# Case Study: A Helical Minibinder against Archaeal Translation Initiation Factor 5A

The target is translation initiation factor 5A from Archaea, and the binder is an 88-residue minibinder.

Target sequence: MWTQAEVRELKVGRYMLIDEEPCKIISIDTSKPGKHGEAKARIEAVGLYDGKKRSVVHPVKHKIQVPMIDKRKGQILNLAGDELNVMDLETYEQFSLPADPEFADLQPGDEVLYMVAMGKRKIIKV

Starting binder sequence: SRERRESAEERKRRAQENLMSLSEAMAASSGASAEDRREFLRLARRLAEEGDSGLSPEEKRRFLDLADYMGERTQYKQFARVLRRRLQ

The predicted pose of the binder on its target:
Amino acid sequence: MWTQAEVRELKVGRYMLIDEEPCKIISIDTSKPGKHGEAKARIEAVGLYDGKKRSVVHPVKHKIQVPMIDKRKGQILNLAGDELNVMDLETYEQFSLPADPEFADLQPGDEVLYMVAMGKRKIIKV
Amino acid sequence: SRERRESAEERKRRAQENLMSLSEAMAASSGASAEDRREFLRLARRLAEEGDSGLSPEEKRRFLDLADYMGERTQYKQFARVLRRRLQ
């Protein structure tokens, strides 16, 4: 799910949808292209799931989609091939995630923080 | 994926259901005595319904010791470890 916001409401560290991907904003550079022109922002962001850097330019009043994000604690249950089995520590829900090179040393018993956005999950901290 | 954000009550109910289902499955797989399984599930039910405050420190220790015992030789070993992590 997502909500709508104006570009001028965005801040570094927040997320926005670009090409249907939740992207973490890493920079915002705002400029005004003349005394009477509407300010425009150049935004750089990195895709949560695909890791790709994206750049967009929009007027500051332009509306964009902001993904609803839930951050949750989980514990690694098992490693099976290229997949991690994880249990949510609040709800005991079990799910599998593909192994992530960023977190290559995970072992059963490790606690993780994971993000839920747009129906997918990703480990974001150990 | 869900069409709306889950409420706190819905999340709590799902947690209660999952806790009981996993606890029942672990107990059934464990080979523990009927008495120990019954005690474990009684404590699990109270935990599910009342939260952490529903168990005294002694009851938490007994519950976790039973969970470790029942989980050790089954596919539920890591569930038992989750219970210990959560309650300690």

Every structure and every binding outcome described here is the output of a structure prediction model, not a laboratory measurement.

Design 1. The likely effect of Asn18Leu + Val82Phe, made on the starting design, is that binding gets much weaker, so the starting design remains the running best. Asn18, on helix 1, hydrogen-bonds through its side chain to the backbone of target Thr91. Val82, on helix 4, packs against target Gln75, Met87, Leu89 and Tyr92. The variant has no confidently modelled placement, so its new contacts cannot be read. Leucine cannot make asparagine's hydrogen bond, which may contribute, but the two substitutions are not separated here.

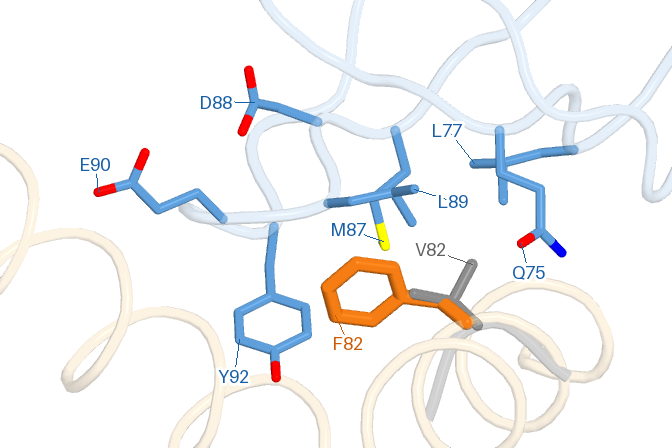
Close-up of Val82Phe laid onto the earlier design's pose, with the old side chain gray, the new one orange and target residues, including Gln75, Met87, Leu89 and Tyr92, blue. Here and below, any dashes link polar atoms that lie close in one sampled model; the text follows the consensus of the predictions, so the two can differ.

Design 2. Once the Arg81Tyr + Leu83Tyr variant is considered, binding of the binder to the target is expected to decrease sharply relative to the running best, which is kept. Both positions lie on helix 4. Arg81 only grazes target Gln75, while Leu83 packs on target Tyr92. The model gives no reliable position for either new tyrosine. Replacing leucine with a larger, more polar side chain may disturb the packing at Tyr92, though the pair leaves the responsible substitution open.

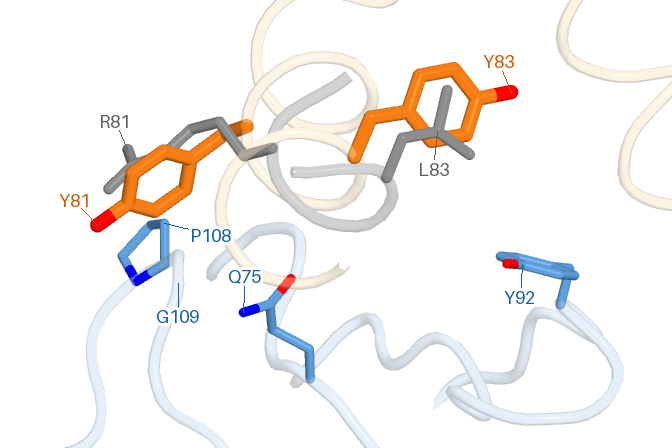
Close-up of Arg81Tyr + Leu83Tyr, with target Gln75, Tyr92, Pro108 and Gly109 drawn.

Design 3. After Leu83Val, the binder is predicted to show near parity in affinity with the running best, which is not replaced. The shorter valine on helix 4 makes only slight contact with target Tyr92, where leucine packed, and binder Arg86 also loses its packing there. Elsewhere, binder Arg11 gains a salt bridge with target Glu90. That new charge pairing may offset the lost contact, which would explain the level result.

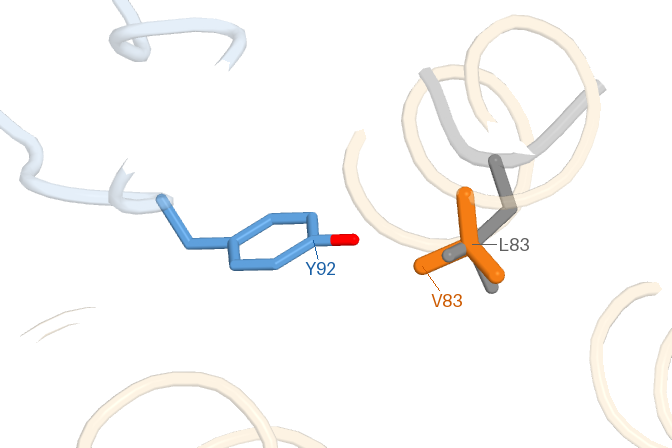
Close-up of Leu83Val beside target Tyr92.

Design 4. The predicted verdict on Arg5Leu + Ala15Asp is greatly reduced binding, and the running best stands. Arg5, in the loop before helix 1, packs on target Met68; Ala15, on helix 1, packs on target Thr91. Neither replacement has a dependable modelled position. Aspartate brings a negative charge to a region holding the target's acidic Glu90 and Glu93, a plausible source of repulsion, but Arg5Leu changes at the same time and cannot be excluded.

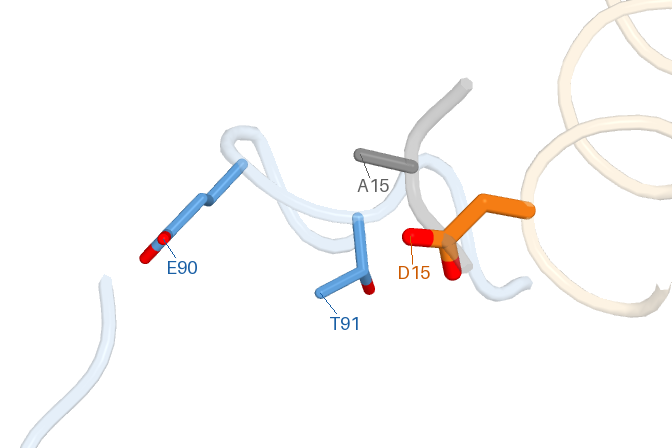
Close-up of Ala15Asp, with target Glu90 and Thr91 drawn.

Design 5. Seemingly, the Gln78Ser variant's affinity for the target, compared with that of the running best, is higher in the prediction. This single substitution is carried forward as the new running best. Residue 78 sits on helix 4 and packs on target Leu77 both before and after the change. Serine is smaller than glutamine and still polar, but the listed contact is the same, so the contacts do not explain the gain.

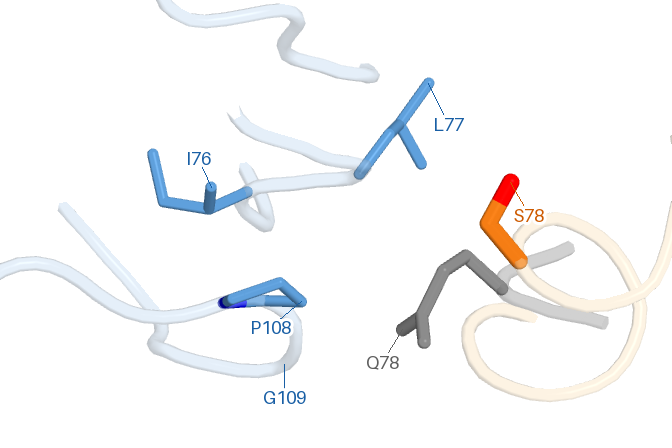
Close-up of Gln78Ser, with target Ile76, Leu77, Pro108 and Gly109 drawn.

Design 6. If the binder takes on Glu3Asp + Asn18Leu, its engagement with the target will likely be severely impaired, and the running best is retained. Glu3, in the N-terminal loop, makes only marginal contact with target Met1. Asn18 again supplies the side-chain hydrogen bond to the backbone of target Thr91, which leucine cannot replace. That loss is a reasonable suspect, although the variant's pose is too uncertain to show what happens at either site.

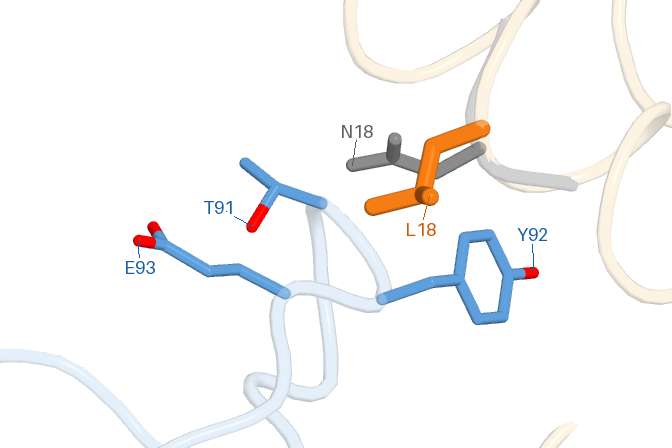
Close-up of Asn18Leu laid onto the earlier design's pose, with target Thr91, Tyr92 and Glu93 drawn.

Design 7. The likely effect of Arg86Met is that binding gets much weaker, so the running best does not change. On helix 4, Arg86 hydrogen-bonds to target Tyr92; methionine packs on the same tyrosine but cannot form that bond. Binder Phe79 and Val82 also lose their packing on Tyr92, and Val82 loses target Gln75. New contacts from Arg11 to Glu90, Asn18 to Glu93 and Leu22 to Met87 do not compensate in the prediction. The missing hydrogen bond is the likeliest reason.

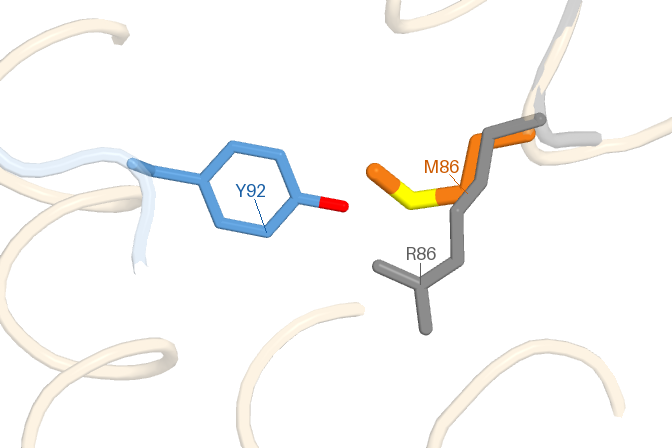
Close-up of Arg86Met beside target Tyr92, with the old binder laid onto the new pose.

Design 8. Once the Ser1Glu + Arg5Phe variant is considered, binding of the binder to the target is expected to stay roughly level with the running best, which remains in place. Both residues belong to the N-terminal loop. Ser1 grazes target Trp2, and glutamate has no steady target contact. Arg5 packs on target Met1 and Met68 and forms a salt bridge with Asp70; phenylalanine packs on Met68 and Asp70. Retained packing may partly make up for the lost charge pairing.

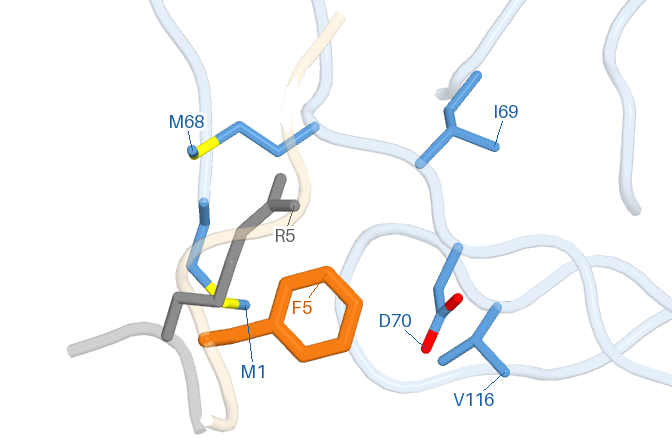
Close-up of Arg5Phe, with target Met1, Met68, Ile69, Asp70 and Val116 drawn.

Design 9. After Arg81Gln, the binder is predicted to show approximate parity in affinity with the running best, which is not displaced. On helix 4, arginine packs on target Gln75, whereas the shorter glutamine only brushes it. Neighboring binder Arg85 now packs on and hydrogen-bonds to Gln75, and the backbones of binder Glu3 and target Met1 become hydrogen-bonded. Arg5 loses its packing on Met1. The new contacts may balance the lost ones.

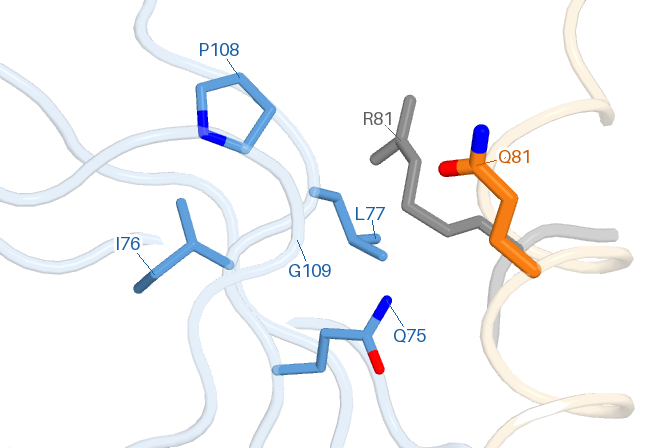
Close-up of Arg81Gln, with target Gln75, Ile76, Leu77, Pro108 and Gly109 drawn.

Design 10. The predicted verdict on Glu3Arg + Arg11Ala is strongly reduced binding, leaving the running best unchanged. Glu3 has only slight contact with target Met1. Arg11, on helix 1, packs on target Arg72, Glu90 and Thr91, despite lying near the like charge of Arg72. Alanine is much shorter and uncharged, so it probably gives up most of this contact. The variant's pose is not confident, however, and the effect of Glu3Arg is not isolated.

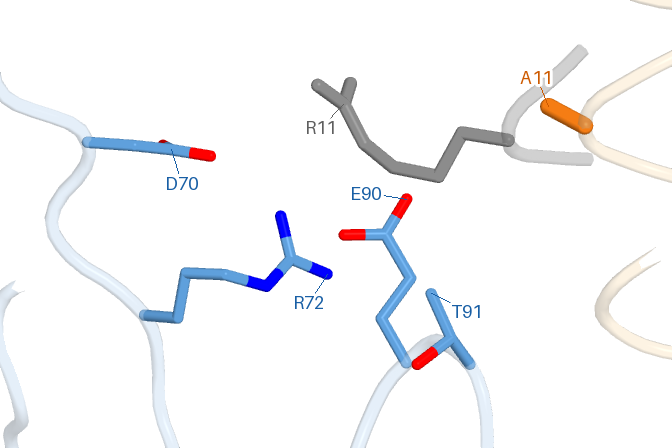
Close-up of Arg11Ala, with target Asp70, Arg72, Glu90 and Thr91 drawn.

Design 11. Seemingly, the Arg11Lys + Arg81Pro variant's affinity for the target, compared with that of the running best, is far lower by prediction; the running best stays. Lys11 keeps the positive charge and the packing on target Glu90 and Thr91, but loses the packing on Arg72. Pro81 has no steady target contact, and binder Val82 no longer packs on Tyr92. Proline generally fits poorly within a helix, so it may disturb helix 4, though the lysine could also contribute.

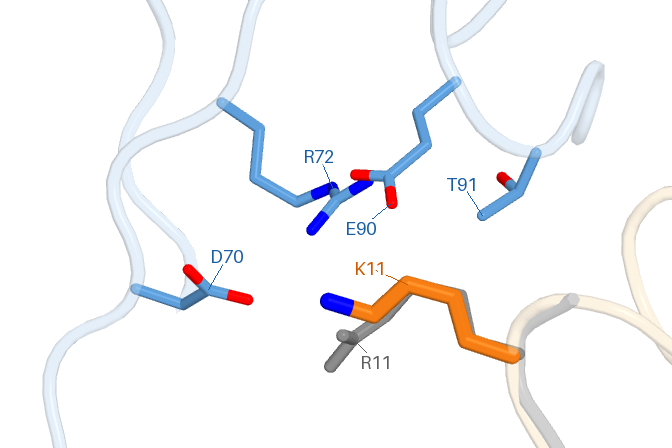
Close-up of Arg11Lys, with target Asp70, Arg72, Glu90 and Thr91 drawn.

Design 12. If the binder takes on Ala15Leu + Leu19Phe, its engagement with the target will likely be impaired, and the running best is kept. Both residues face the target from helix 1. Leu15 packs on target Thr91 and also Tyr92, while Phe19 maintains the packing on Tyr92. Away from these sites, binder Arg5 loses target Met1 and Met68. The added bulk may shift the binder slightly, so that more local contact brings no net benefit; the pair cannot be divided.

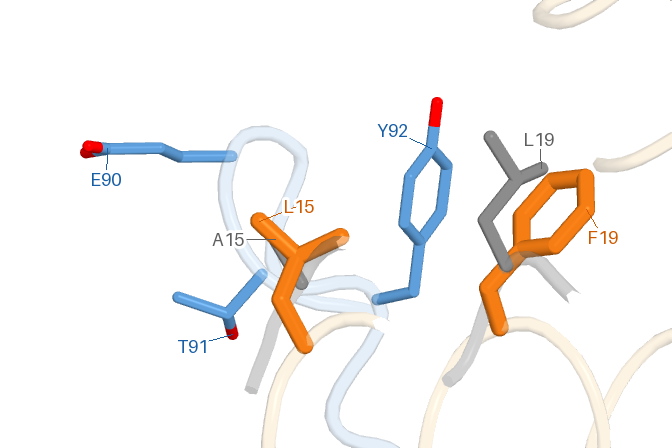
Close-up of Ala15Leu + Leu19Phe, with target Glu90, Thr91 and Tyr92 drawn.

Design 13. The likely effect of Arg81Asp + Arg86Ile is that binding gets weaker, and the running best is not replaced. On helix 4, Asp81 loses the packing on target Gln75. Ile86 packs on target Tyr92 but cannot supply arginine's hydrogen bond. Binder Phe79 also loses Tyr92, while Leu22 gains contact with Tyr92 and Met87. The missing hydrogen bond is a plausible cause, but Arg81Asp may share in the effect.

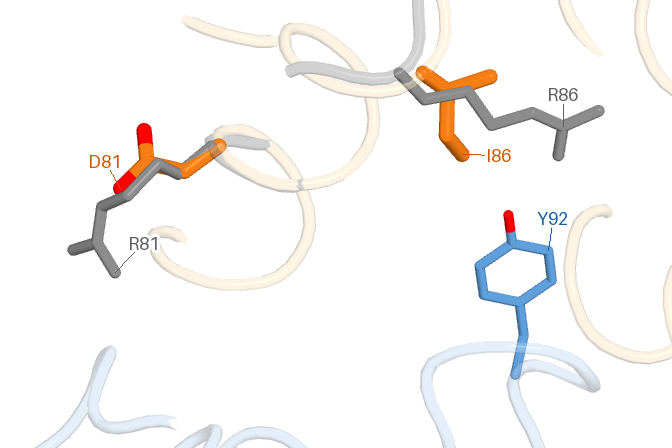
Close-up of Arg86Ile + Arg81Asp beside target Tyr92, with the old binder laid onto the new pose.

Design 14. Once the Arg86Phe variant is considered, binding of the binder to the target is expected to decrease greatly relative to the running best, which is retained. Phenylalanine makes only faint contact with target Tyr92, in place of arginine's hydrogen bond. Binder Phe79 loses Tyr92, and Arg5 loses Met1 and Met68. Ser78 gains a side-chain hydrogen bond to the backbone of target Gly109, evidently not enough in the model. An aromatic ring here probably cannot replace the polar interaction.

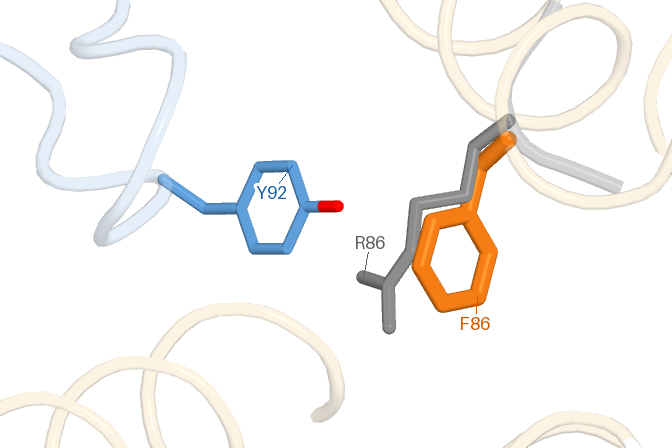
Close-up of Arg86Phe beside target Tyr92, with the old binder laid onto the new pose.

Design 15. After Arg85Tyr + Arg86Lys, the binder is predicted to show a gain in affinity over the running best, and both substitutions are carried forward. On helix 4, Tyr85 exchanges arginine's salt bridge with target Glu111 for a hydrogen bond to it, and adds packing on Gln75 and Leu89. Lys86 keeps a hydrogen bond to Tyr92, adds one to the backbone of Leu89, and packs on both residues. Combining polar contact with more packing may explain the gain, which cannot be assigned to either substitution alone.

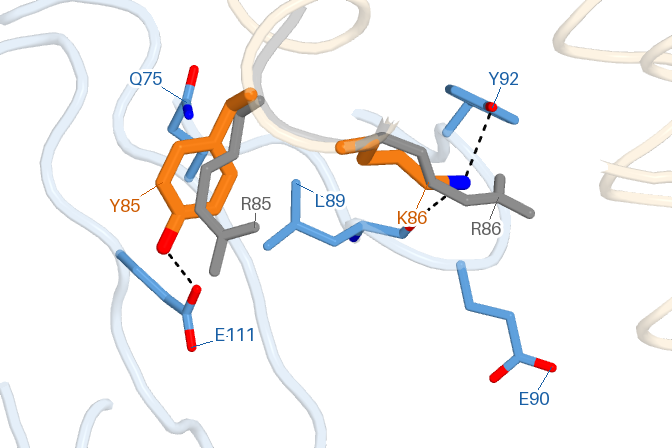
Close-up of Arg86Lys + Arg85Tyr, with target Gln75, Leu89, Glu90, Tyr92 and Glu111 drawn.

Design 16. The predicted verdict on Glu3Asp is essentially unchanged binding, so the running best is not replaced. In the N-terminal loop, aspartate packs on target Met1, which glutamate scarcely meets. The charge is the same and the contact lies at the edge of the interface, which may be why little changes. This result also makes Asn18Leu the likelier cause of the loss in Design 6, with the caution that the surrounding sequence has since changed.

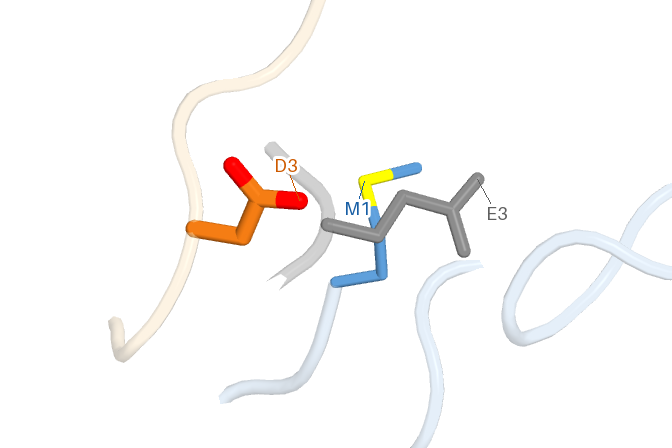
Close-up of Glu3Asp beside target Met1, with the old binder laid onto the new pose.

Design 17. Seemingly, the Lys86Met variant's affinity for the target, compared with that of the running best, is far lower in the prediction, and the running best stands. Lys86 hydrogen-bonds to target Tyr92 and to the backbone of Leu89, and packs on both. Methionine can offer packing but not those hydrogen bonds, a likely reason for the loss. The variant's pose is too uncertain to show its actual contacts.

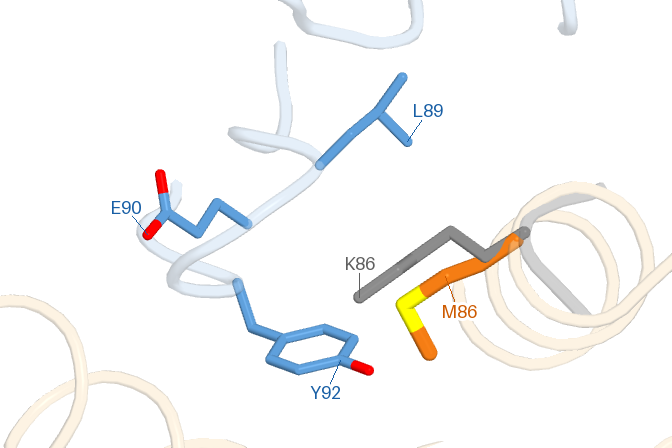
Close-up of Lys86Met laid onto the earlier design's pose, with target Leu89, Glu90 and Tyr92 drawn.

The overall best is therefore the design carrying Gln78Ser, Arg85Tyr and Arg86Lys, predicted to bind far better than the starting design.

Final binder sequence: SRERRESAEERKRRAQENLMSLSEAMAASSGASAEDRREFLRLARRLAEEGDSGLSPEEKRRFLDLADYMGERTQYKSFARVLRYKLQ

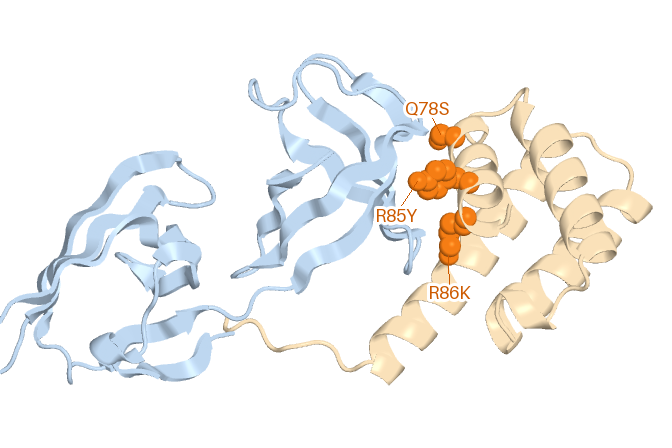
The whole final complex, with the target pale blue, the binder pale orange and the side chains that differ from the start shown as orange spheres.

What this target wants from a binder, as far as the predictions show, is two helices that combine packing around Tyr92 with well-placed polar contacts. Position 86 gives the clearest lesson: the predictions favor a long side chain that can hydrogen-bond, with lysine chosen alongside Tyr85, and disfavor methionine or phenylalanine. Isoleucine also fares poorly, though only in a pair. At position 85, tyrosine can pack while hydrogen-bonding to Glu111, and at position 78 serine is favored over glutamine for reasons the contacts leave open.

On helix 1, Asn18 is best kept for its hydrogen bond to the backbone of Thr91. Ala15 is best left small and uncharged, and Arg11 left as arginine, although the evidence at both comes only from paired substitutions. Arg14, never varied, packs on Thr91 and forms a salt bridge with Glu93. Phe79, also untested, and Val82 supply nonpolar packing on Met87 and Tyr92; position 83 accepts leucine or valine.

Position 81 tolerates glutamine, while tyrosine, proline and aspartate appear only in weaker pairs. The N-terminal loop seems more forgiving, since Glu3Asp and the Ser1Glu + Arg5Phe pair change little. The main thing to avoid is trading a hydrogen-bonding side chain for a purely nonpolar one, even where packing on the target survives.